Side-chain swaps in a minibinder against a SET domain-containing protein from Nevskia

Target sequence: MFLIPTYVAASGIHGLGVYTPVAIAAGTVVWELNPAIDWELSPDELEAMPEPFRSRIRAYSYLNVDGVYMLCGDNGKFMNHAATPNCFEDDIRTIAAVDIPANSELTCDYRAFEHAPWVHGLASG

Starting binder sequence: SEEEARAALLRLLYGQVGEYPIQFYSDLIREYKENPDPSLSPEEREAGLQAFKSAFREASPELLEIWRDVGLPDIADRFQALAQ

Predicted complex (target, then binder):
């Protein structure tokens, strides 16, 4: 769950993105895993779903280290990857890596939490 | 007070949980209903919808209570109606 105000808007990176209406200081915890709102789906549960549910949920989920699909319950599902992101992941938290001006897009490195093989193509790129 | 400021922040953050995520699920359900797979029986289509809604309902019964406690009962009611 985001611990700061956010909004969703069109992204210059891809599709929709997550923005903050306020300036964020470096070192601020901006997001933390929240079991009350974040979905855990086994591969079997996801594969049992018909389209478009299966493909859409998979597209907005990440595969964690335990092989469980995680779908953020809030705007976190819209957060985009960048090669030079302004946020980094530390355990179950996302942290501002730099001072982030108001109305900037929040970005992360998907390699830090995505365990599906496709993520390795982002790292080379 | 600090207590009032915290309550206002929690209402804002959990409002964000309701705004785009509810629209995300609503749009998926609408897309499923409007683009039926002709190879599926009506019973199979209903079972697929209930599989999605079951995962949706199991995600958190606590979220409905949190929304009501922070003063967002309308969002809780919309979410609950969507999951039926």
């Amino acid at each position: 769950m985001f611990l700061i105000p956010t909004y969703v808007a069109a992204s210059g990176i891809h599709g929709l993105g997550v923005y903050t209406p306020v300036a964020i200081a470096a070192g601020t915890v901006v997001w933390e895993l929240n079991p009350a709102i974040d979905w855990e789906l086994s591969p079997d549960e996801l594969e049992a779903m018909p389209e478009p549910f299966r493909s859409r949920i998979r597209a907005y989920s990440y595969l964690n280290v335990d092989g469980v699909y995680m779908l953020c319950g809030d705007n976190g599902k819209f957060m985009n990857h960048a090669a030079t992101p302004n946020c980094f992941e530390d355990d179950i938290r996302t942290i501002a890596a730099v001072d982030i001006p108001a109305n900037s897009e929040l970005t992360c490195d998907y390699r830090a939490f995505e365990h599906a093989p496709w993520v390795h193509g982002l790292a080379s790129g | 007070s600090e207590e009032e400021a915290r309550a206002a922040l929690l209402r804002l953050l959990y409002g964000q949980v309701g705004e785009y995520p509810i629209q995300f699920y609503s749009d998926l359900i609408r897309e499923y209903k409007e683009n039926p797979d002709p190879s599926l029986s009506p019973e199979e289509r209903e079972a697929g919808l209930q599989a999605f809604k079951s995962a949706f309902r199991e995600a958190s019964p606590e979220l409905l209570e949190i929304w009501r406690d922070v003063g967002l009962p309308d969002i809780a009611d919309r979410f609950q109606a969507l999951a039926q």

All structures and changes in binding described here come from computation, and none from measurement.

1. Q: How does the starting binder, the current lead, respond to F24→Q and Y32→M in helix 1 with L63→Y in helix 3? A: It ranks far worse. In the lead, F24 lies against target R56, Y60 and K77, Y32 against target P50, P52 and F53, and L63 against target I37. Losing both rings may be the cost, but the candidate cannot be placed reliably, so its contacts are unknown.

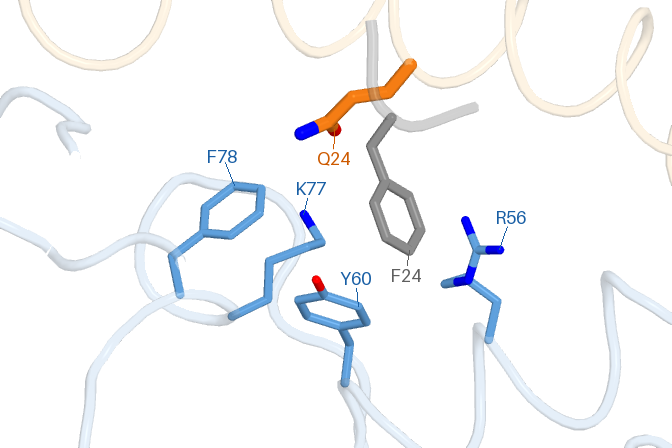
F24→Q overlaid on the lead's pose near target R56, Y60 and K77, with the old side chain gray, the new one orange and target residues blue. The close-ups each come from a single predicted structure, whose polar contacts are dashed; the text goes by what most predictions agree on, which may be fewer bonds.

2. Q: What follows from L28→I in helix 1 and S60→F in a binder loop? A: The calculation strongly disfavors the pair and finds no dependable pose. L28 nestles among target P52, F53 and R56, while S60 only grazes target A36. Isoleucine branches closer to the backbone and may fit poorly, or the added ring may crowd the loop.

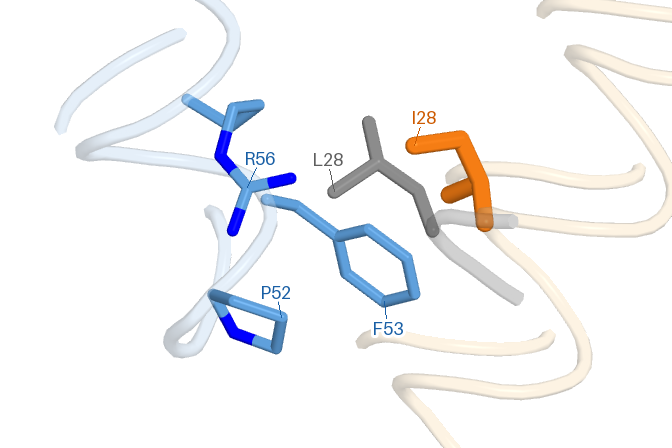
L28→I overlaid on the lead's pose beside target P52, F53 and R56.

3. Q: Where does a candidate with L28→R and, in helix 2, F52→Y rank? A: Far worse than the current lead. Binder L28 and F52 both touch target F53, and F52 also reaches target I57. The new arrangement is uncertain, but burying a charge or a hydroxyl in this oily patch is probably costly.

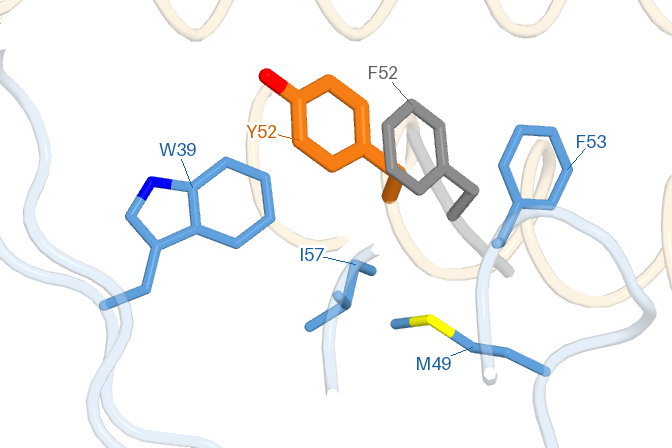
F52→Y overlaid on the lead's pose among target W39, M49, F53 and I57.

4. Q: What do Y14→I and E31→Q do in helix 1? A: They are expected to reduce affinity sharply. I14 still touches target M1 but cannot make tyrosine's hydrogen bond to target N34. Q31 leaves target P52 and replaces the salt bridge to target R56 with a hydrogen bond. Either polar change could explain the drop.

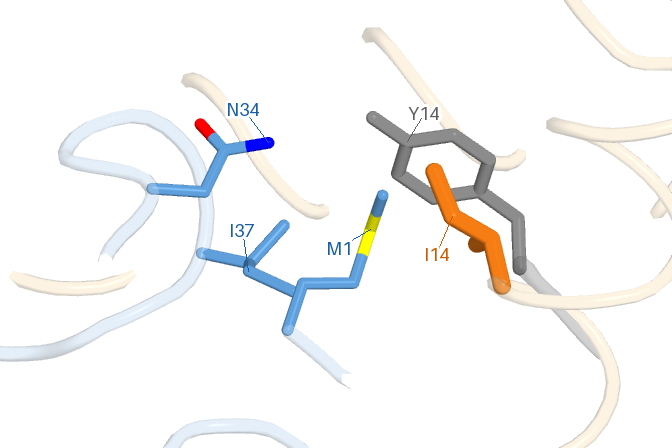
Y14→I with target M1, N34 and I37.

5. Q: How do Y20→M, F24→M and S60→Y fare together? A: They rank about level with the current lead, which stays. Binder position 20 shifts from target V8 to F78, and M24 keeps target K77 but gives up R56 and Y60. Y60 in the binder loop now lies against target I37 and W39. With contacts also coming and going elsewhere, gains and losses may cancel.

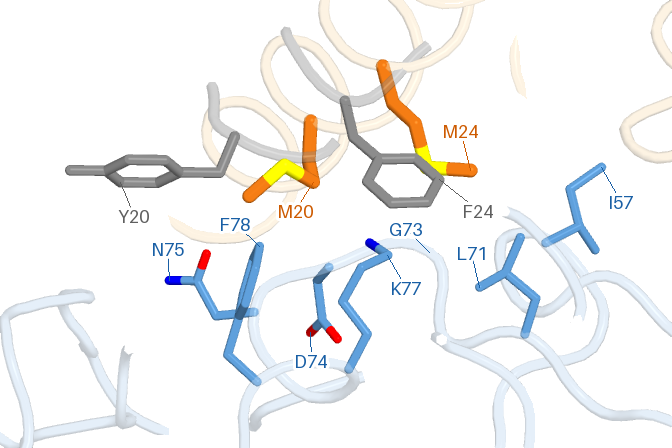
F24→M and Y20→M near target I57, L71, D74, K77 and F78.

6. Q: What is the effect of R6→E and P21→S in helix 1 with G48→L in helix 2? A: The candidate ranks better and becomes the current lead, carrying all three swaps forward. L48 rests on target P50, which glycine hardly reached. S21 only brushes target G73, where proline met G73 and D74, and binder position 6 has no lasting contact either way. Binder F24 gains target I57 and L71, L9 gains target P5, and E58 no longer sits near the like-charged target E45. Replacing proline and glycine may steady the helices, though no swap can be credited alone.

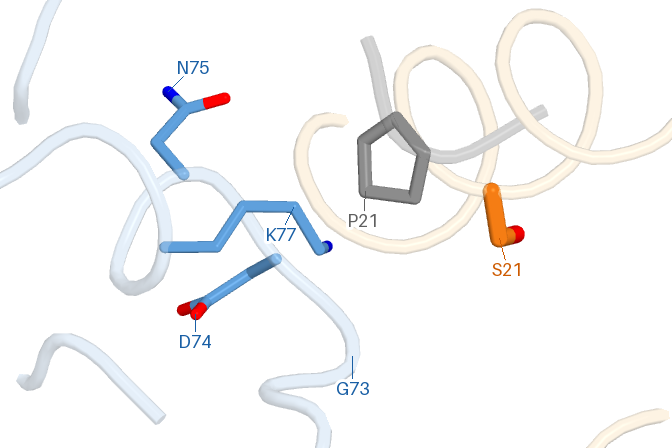
P21→S beside target G73, D74, N75 and K77.

7. Q: How does this lead take Q16→G and E31→D in helix 1 with A55→T in helix 2? A: A large loss of affinity is predicted. G16 drops the hydrogen bonds to target T6, and T55 loses alanine's contact with target W39. The shorter D31 keeps the salt bridge to target R56 but leaves P52. Preserving that charge pair is evidently not enough here.

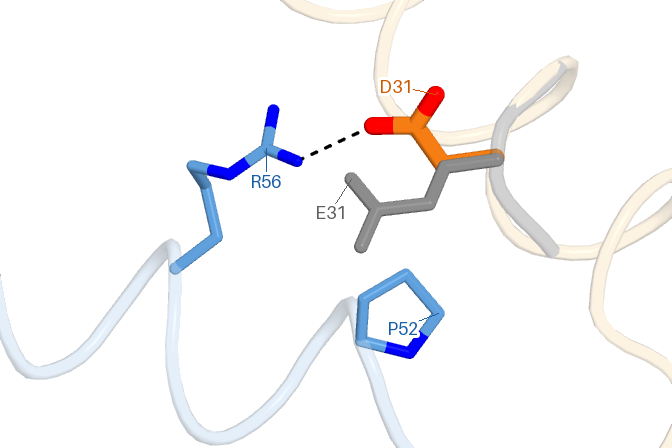
E31→D with target P52 and R56.

8. Q: What happens with Y25→E and E31→R, both in helix 1? A: The pair is heavily disfavored, and its placement is unresolved. In the lead, Y25 leans on target W39 and E31 pairs with target R56. Glutamate likely makes a poor partner for the tryptophan ring, while arginine would face another positive charge.

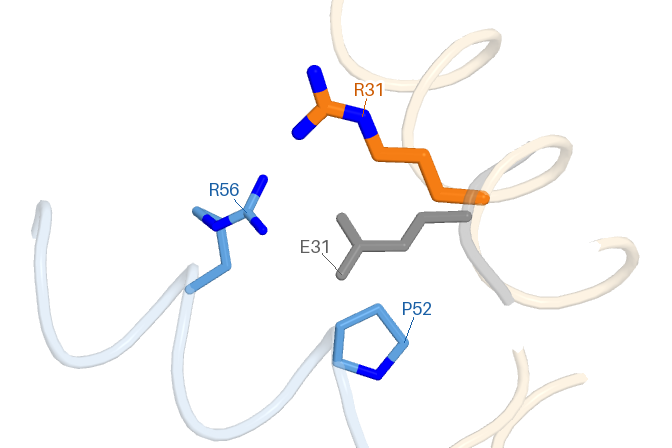
E31→R overlaid on the lead's pose near target P52 and R56.

9. Q: How does the calculation judge L9→G with L28→H in helix 1? A: They rank much worse, with no trustworthy pose. Glycine removes the side chain that met target P5 and may loosen the helix. Histidine is flatter and more polar than leucine, so it may suit target P52 and F53 less well.

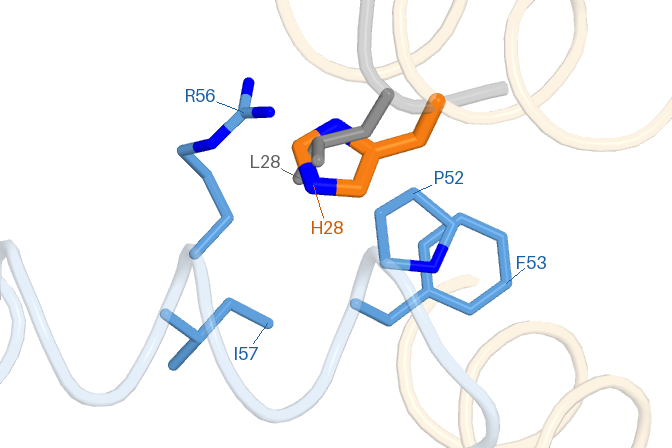
L28→H overlaid on the lead's pose among target P52, F53, R56 and I57.

10. Q: What comes of Q16→T, Y20→V and F24→L along one face of helix 1? A: Affinity is expected to fall steeply. In the lead, Q16 hydrogen-bonds to target T6, Y20 meets target D74 and F78, and F24 sits among target R56, I57, Y60 and L71. The new contacts are uncertain, but shorter side chains may not reach, and threonine and valine are modest helix formers.

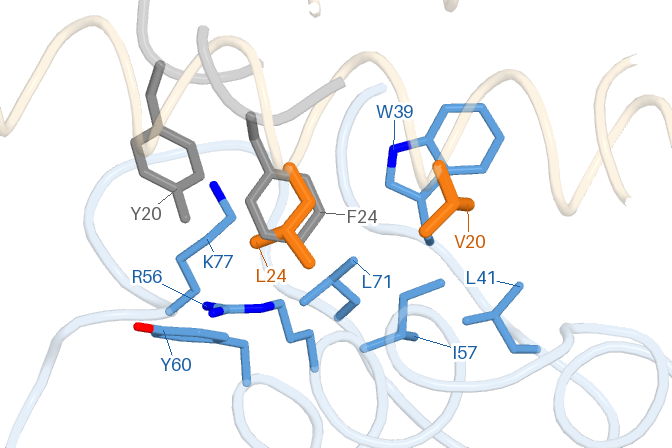
F24→L and Y20→V near target R56, I57, Y60, L71 and K77.

11. Q: Where do Y32→R and A55→G leave the binder? A: It ranks far worse and cannot be positioned with confidence. Y32 covers target P50, P52 and F53, and the methyl of A55 touches target W39. Aromatic rings stack well on prolines, which arginine may fail to match, and glycine could also weaken helix 2.

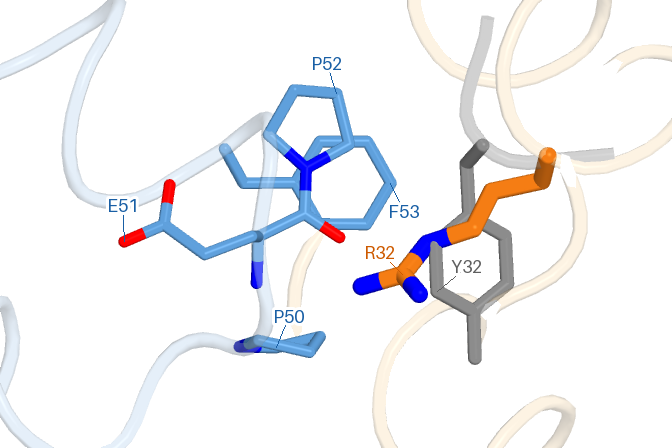
Y32→R overlaid on the lead's pose beside target P50, E51, P52 and F53.

12. Q: What about Y20→S in helix 1 with F56→V in helix 2? A: The calculation favors this candidate, and both swaps join the current lead. Tyrosine lay against target D74 and F78; serine still touches D74 and hydrogen-bonds to its backbone and to target K77. V56 meets target W39, as phenylalanine did. A small hydroxyl side chain seems to suit this polar stretch of the target, although valine may share the credit.

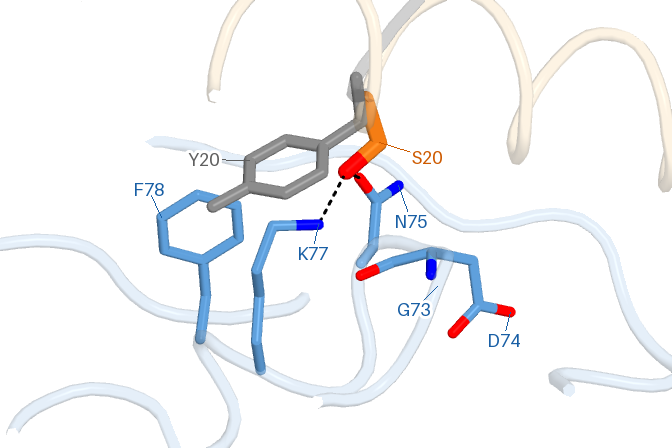
Y20→S with target G73, D74, N75, K77 and F78.

13. Q: How do V17→F and E31→N in helix 1, plus L49→V in helix 2, compare with the new lead? A: They rank far worse, leaving no reliable pose. V17 fits against target I37 and D74, where a ring may be too bulky. Neutral asparagine cannot form the salt bridge to target R56. L49 only skims target F53, so its contacts explain little.

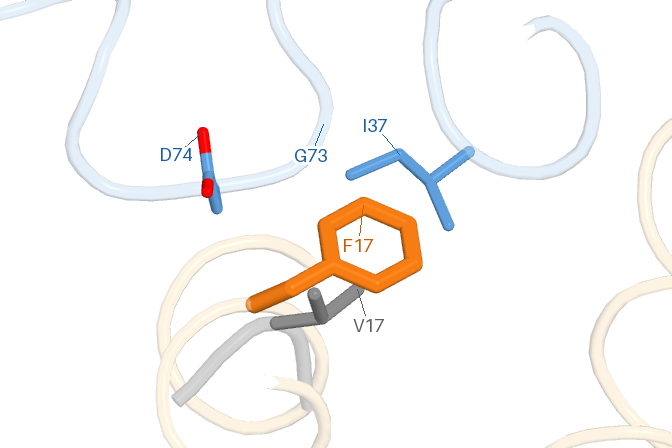
V17→F overlaid on the lead's pose near target I37, G73 and D74.

14. Q: What results from Y14→Q with E62→L in helix 3? A: The pair is expected to reduce affinity greatly. Q14 keeps neither tyrosine's contact with target M1 nor its hydrogen bond to target N34. L62 settles against target A36, which glutamate scarcely reached, but binder S20 and S60 lose their hydrogen bonds to the target backbone. As in candidate 4, tyrosine's combination of ring and hydroxyl may be hard to replace.

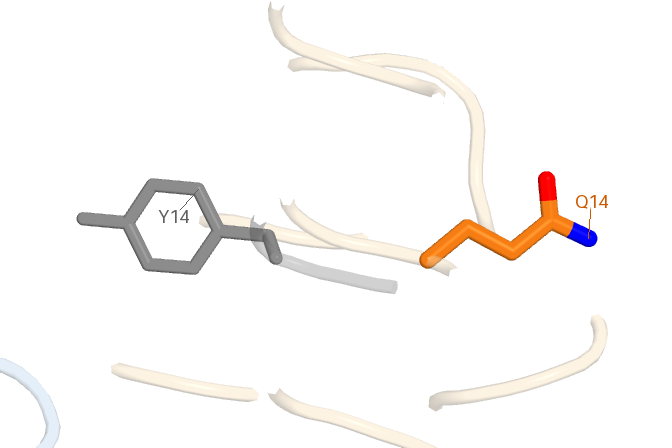
Y14→Q with the old binder overlaid on the new pose and no target residue near enough to draw.

15. Q: How does helix 2 respond to F52→N and A59→M? A: The candidate ranks worse. F52 spans target W39, M49, F53 and I57, whereas the small, polar N52 reaches only F53. M59 stays on target W39, but binder A55 loses it. An underfilled hydrophobic patch is a likely cause.

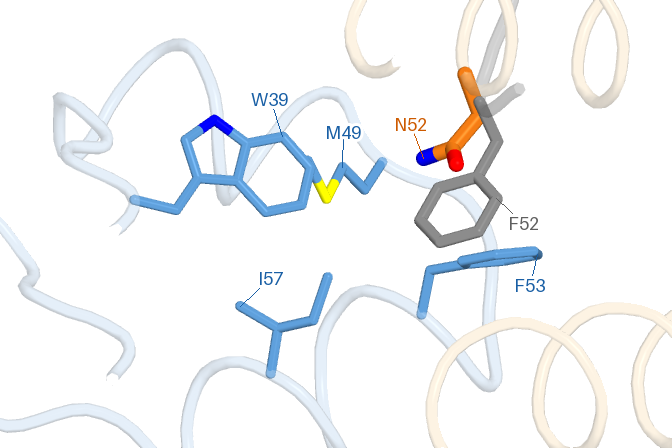
F52→N among target W39, M49, F53 and I57.

16. Q: What is predicted for L13→P with F24→M in helix 1? A: The calculation disfavors them. P13 keeps target M1 but loses L3 and I4, and proline may distort the helix. M24 holds target L71 and K77 while letting go of R56 and Y60. Since F24→M also appears in the evenly ranked candidate 5, either proline is the larger burden or the other swaps there compensated.

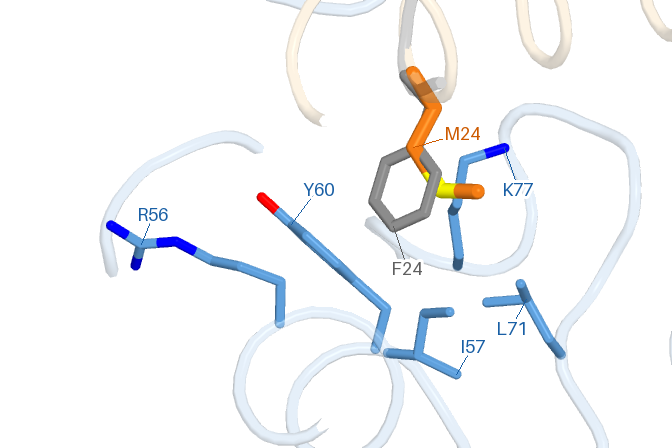
F24→M with target R56, I57, Y60, L71 and K77.

17. Q: How does E31→R fare when paired with A59→E? A: It ranks far worse, and the binding geometry is unsettled. As in candidate 8, arginine would confront target R56, while glutamate replaces a side chain resting on target W39. Charge repulsion and a buried acid are both plausible penalties.

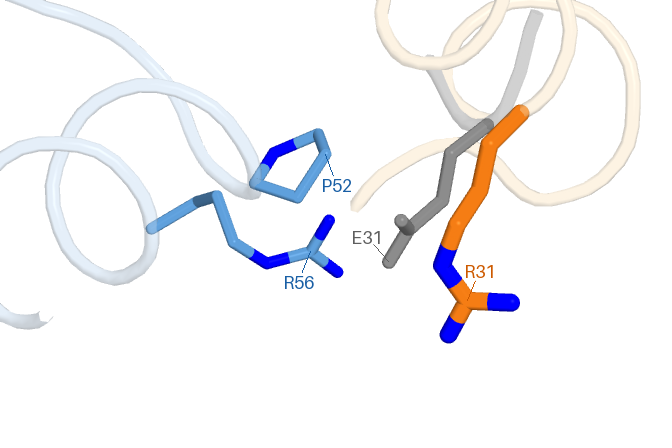
E31→R overlaid on the lead's pose beside target P52 and R56.

18. Q: What do Q16→N, S20→P and Y32→F do together? A: They are expected to reduce affinity. N16 still bonds to the backbone of target T6 and touches target N75, but loses the bond to the T6 side chain. P20 forfeits serine's hydrogen bonds to target D74 and K77. F32 retains target P50, P52 and F53, which suggests the cost lies mainly with the other swaps.

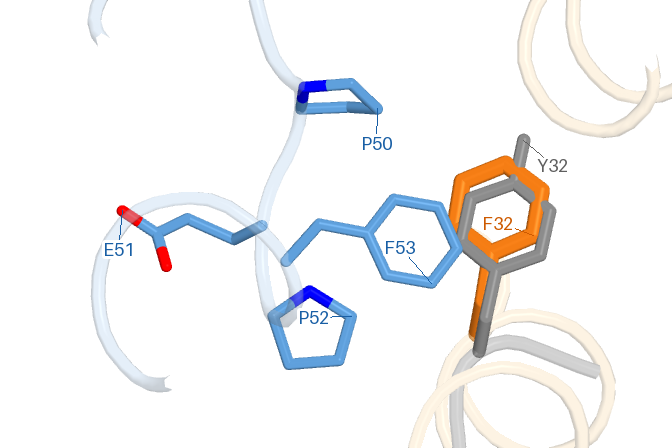
Y32→F beside target P50, E51, P52 and F53.

19. Q: Where does V17→F with E31→I rank? A: Much worse than the current lead. F17 adds target G73 to valine's partners, I37 and D74, while I31 keeps target P52 but loses the salt bridge to R56. Hydrogen bonds from binder Q16 to the target T6 side chain and from S20 to target D74 also disappear. The ring may displace its neighbors, though the lost charge could matter as much.

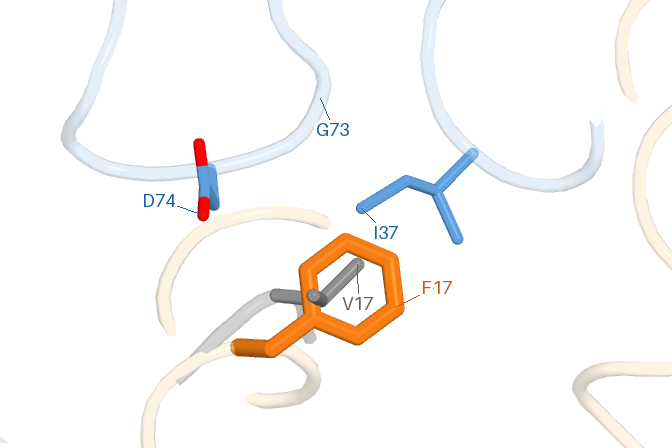
V17→F with target I37, G73 and D74.

The best design overall is candidate 12, which carries R6→E, Y20→S, P21→S, G48→L and F56→V. It ranks far better than the start, and its interface is predicted with confidence.

Final binder sequence: SEEEAEAALLRLLYGQVGESSIQFYSDLIREYKENPDPSLSPEEREALLQAFKSAVREASPELLEIWRDVGLPDIADRFQALAQ

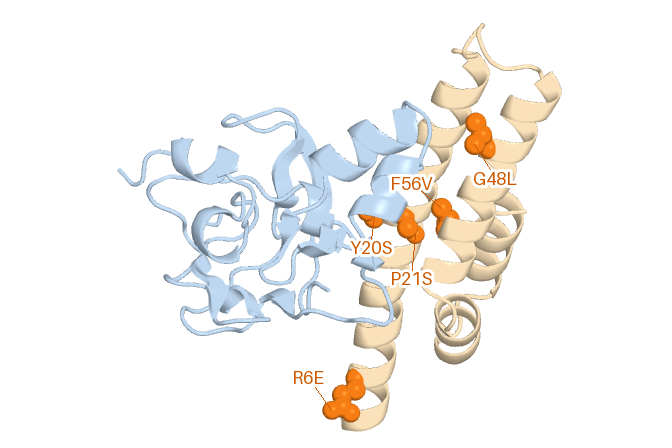
The final complex, with the target pale blue, the binder pale orange and side chains that differ from the start as orange spheres.

The predictions favor a binder whose helix 1 lays hydrophobic side chains along the target: L13 on target M1, L3 and I4, a compact V17 on target I37, and F24 on target Y60 and L71. Binder L28 and an aromatic ring at 32 cover target P52 and F53. From helix 2, L48 meets target P50, a large F52 fills the patch around target F53 and I57, and the smaller A55, V56 and A59 join Y25 around target W39.

The favored polar partners are Y14 for target N34, Q16 for target T6, a small hydrogen-bonding S20 for target D74 and K77, and an acidic E31 for target R56. The calculation disfavors candidates that put charged or polar groups on the hydrophobic patches, remove or reverse the charge at binder position 31, enlarge position 17, or bring glycine or proline into the contacting helices. Because every candidate combines swaps, each of these preferences for a single position remains an inference.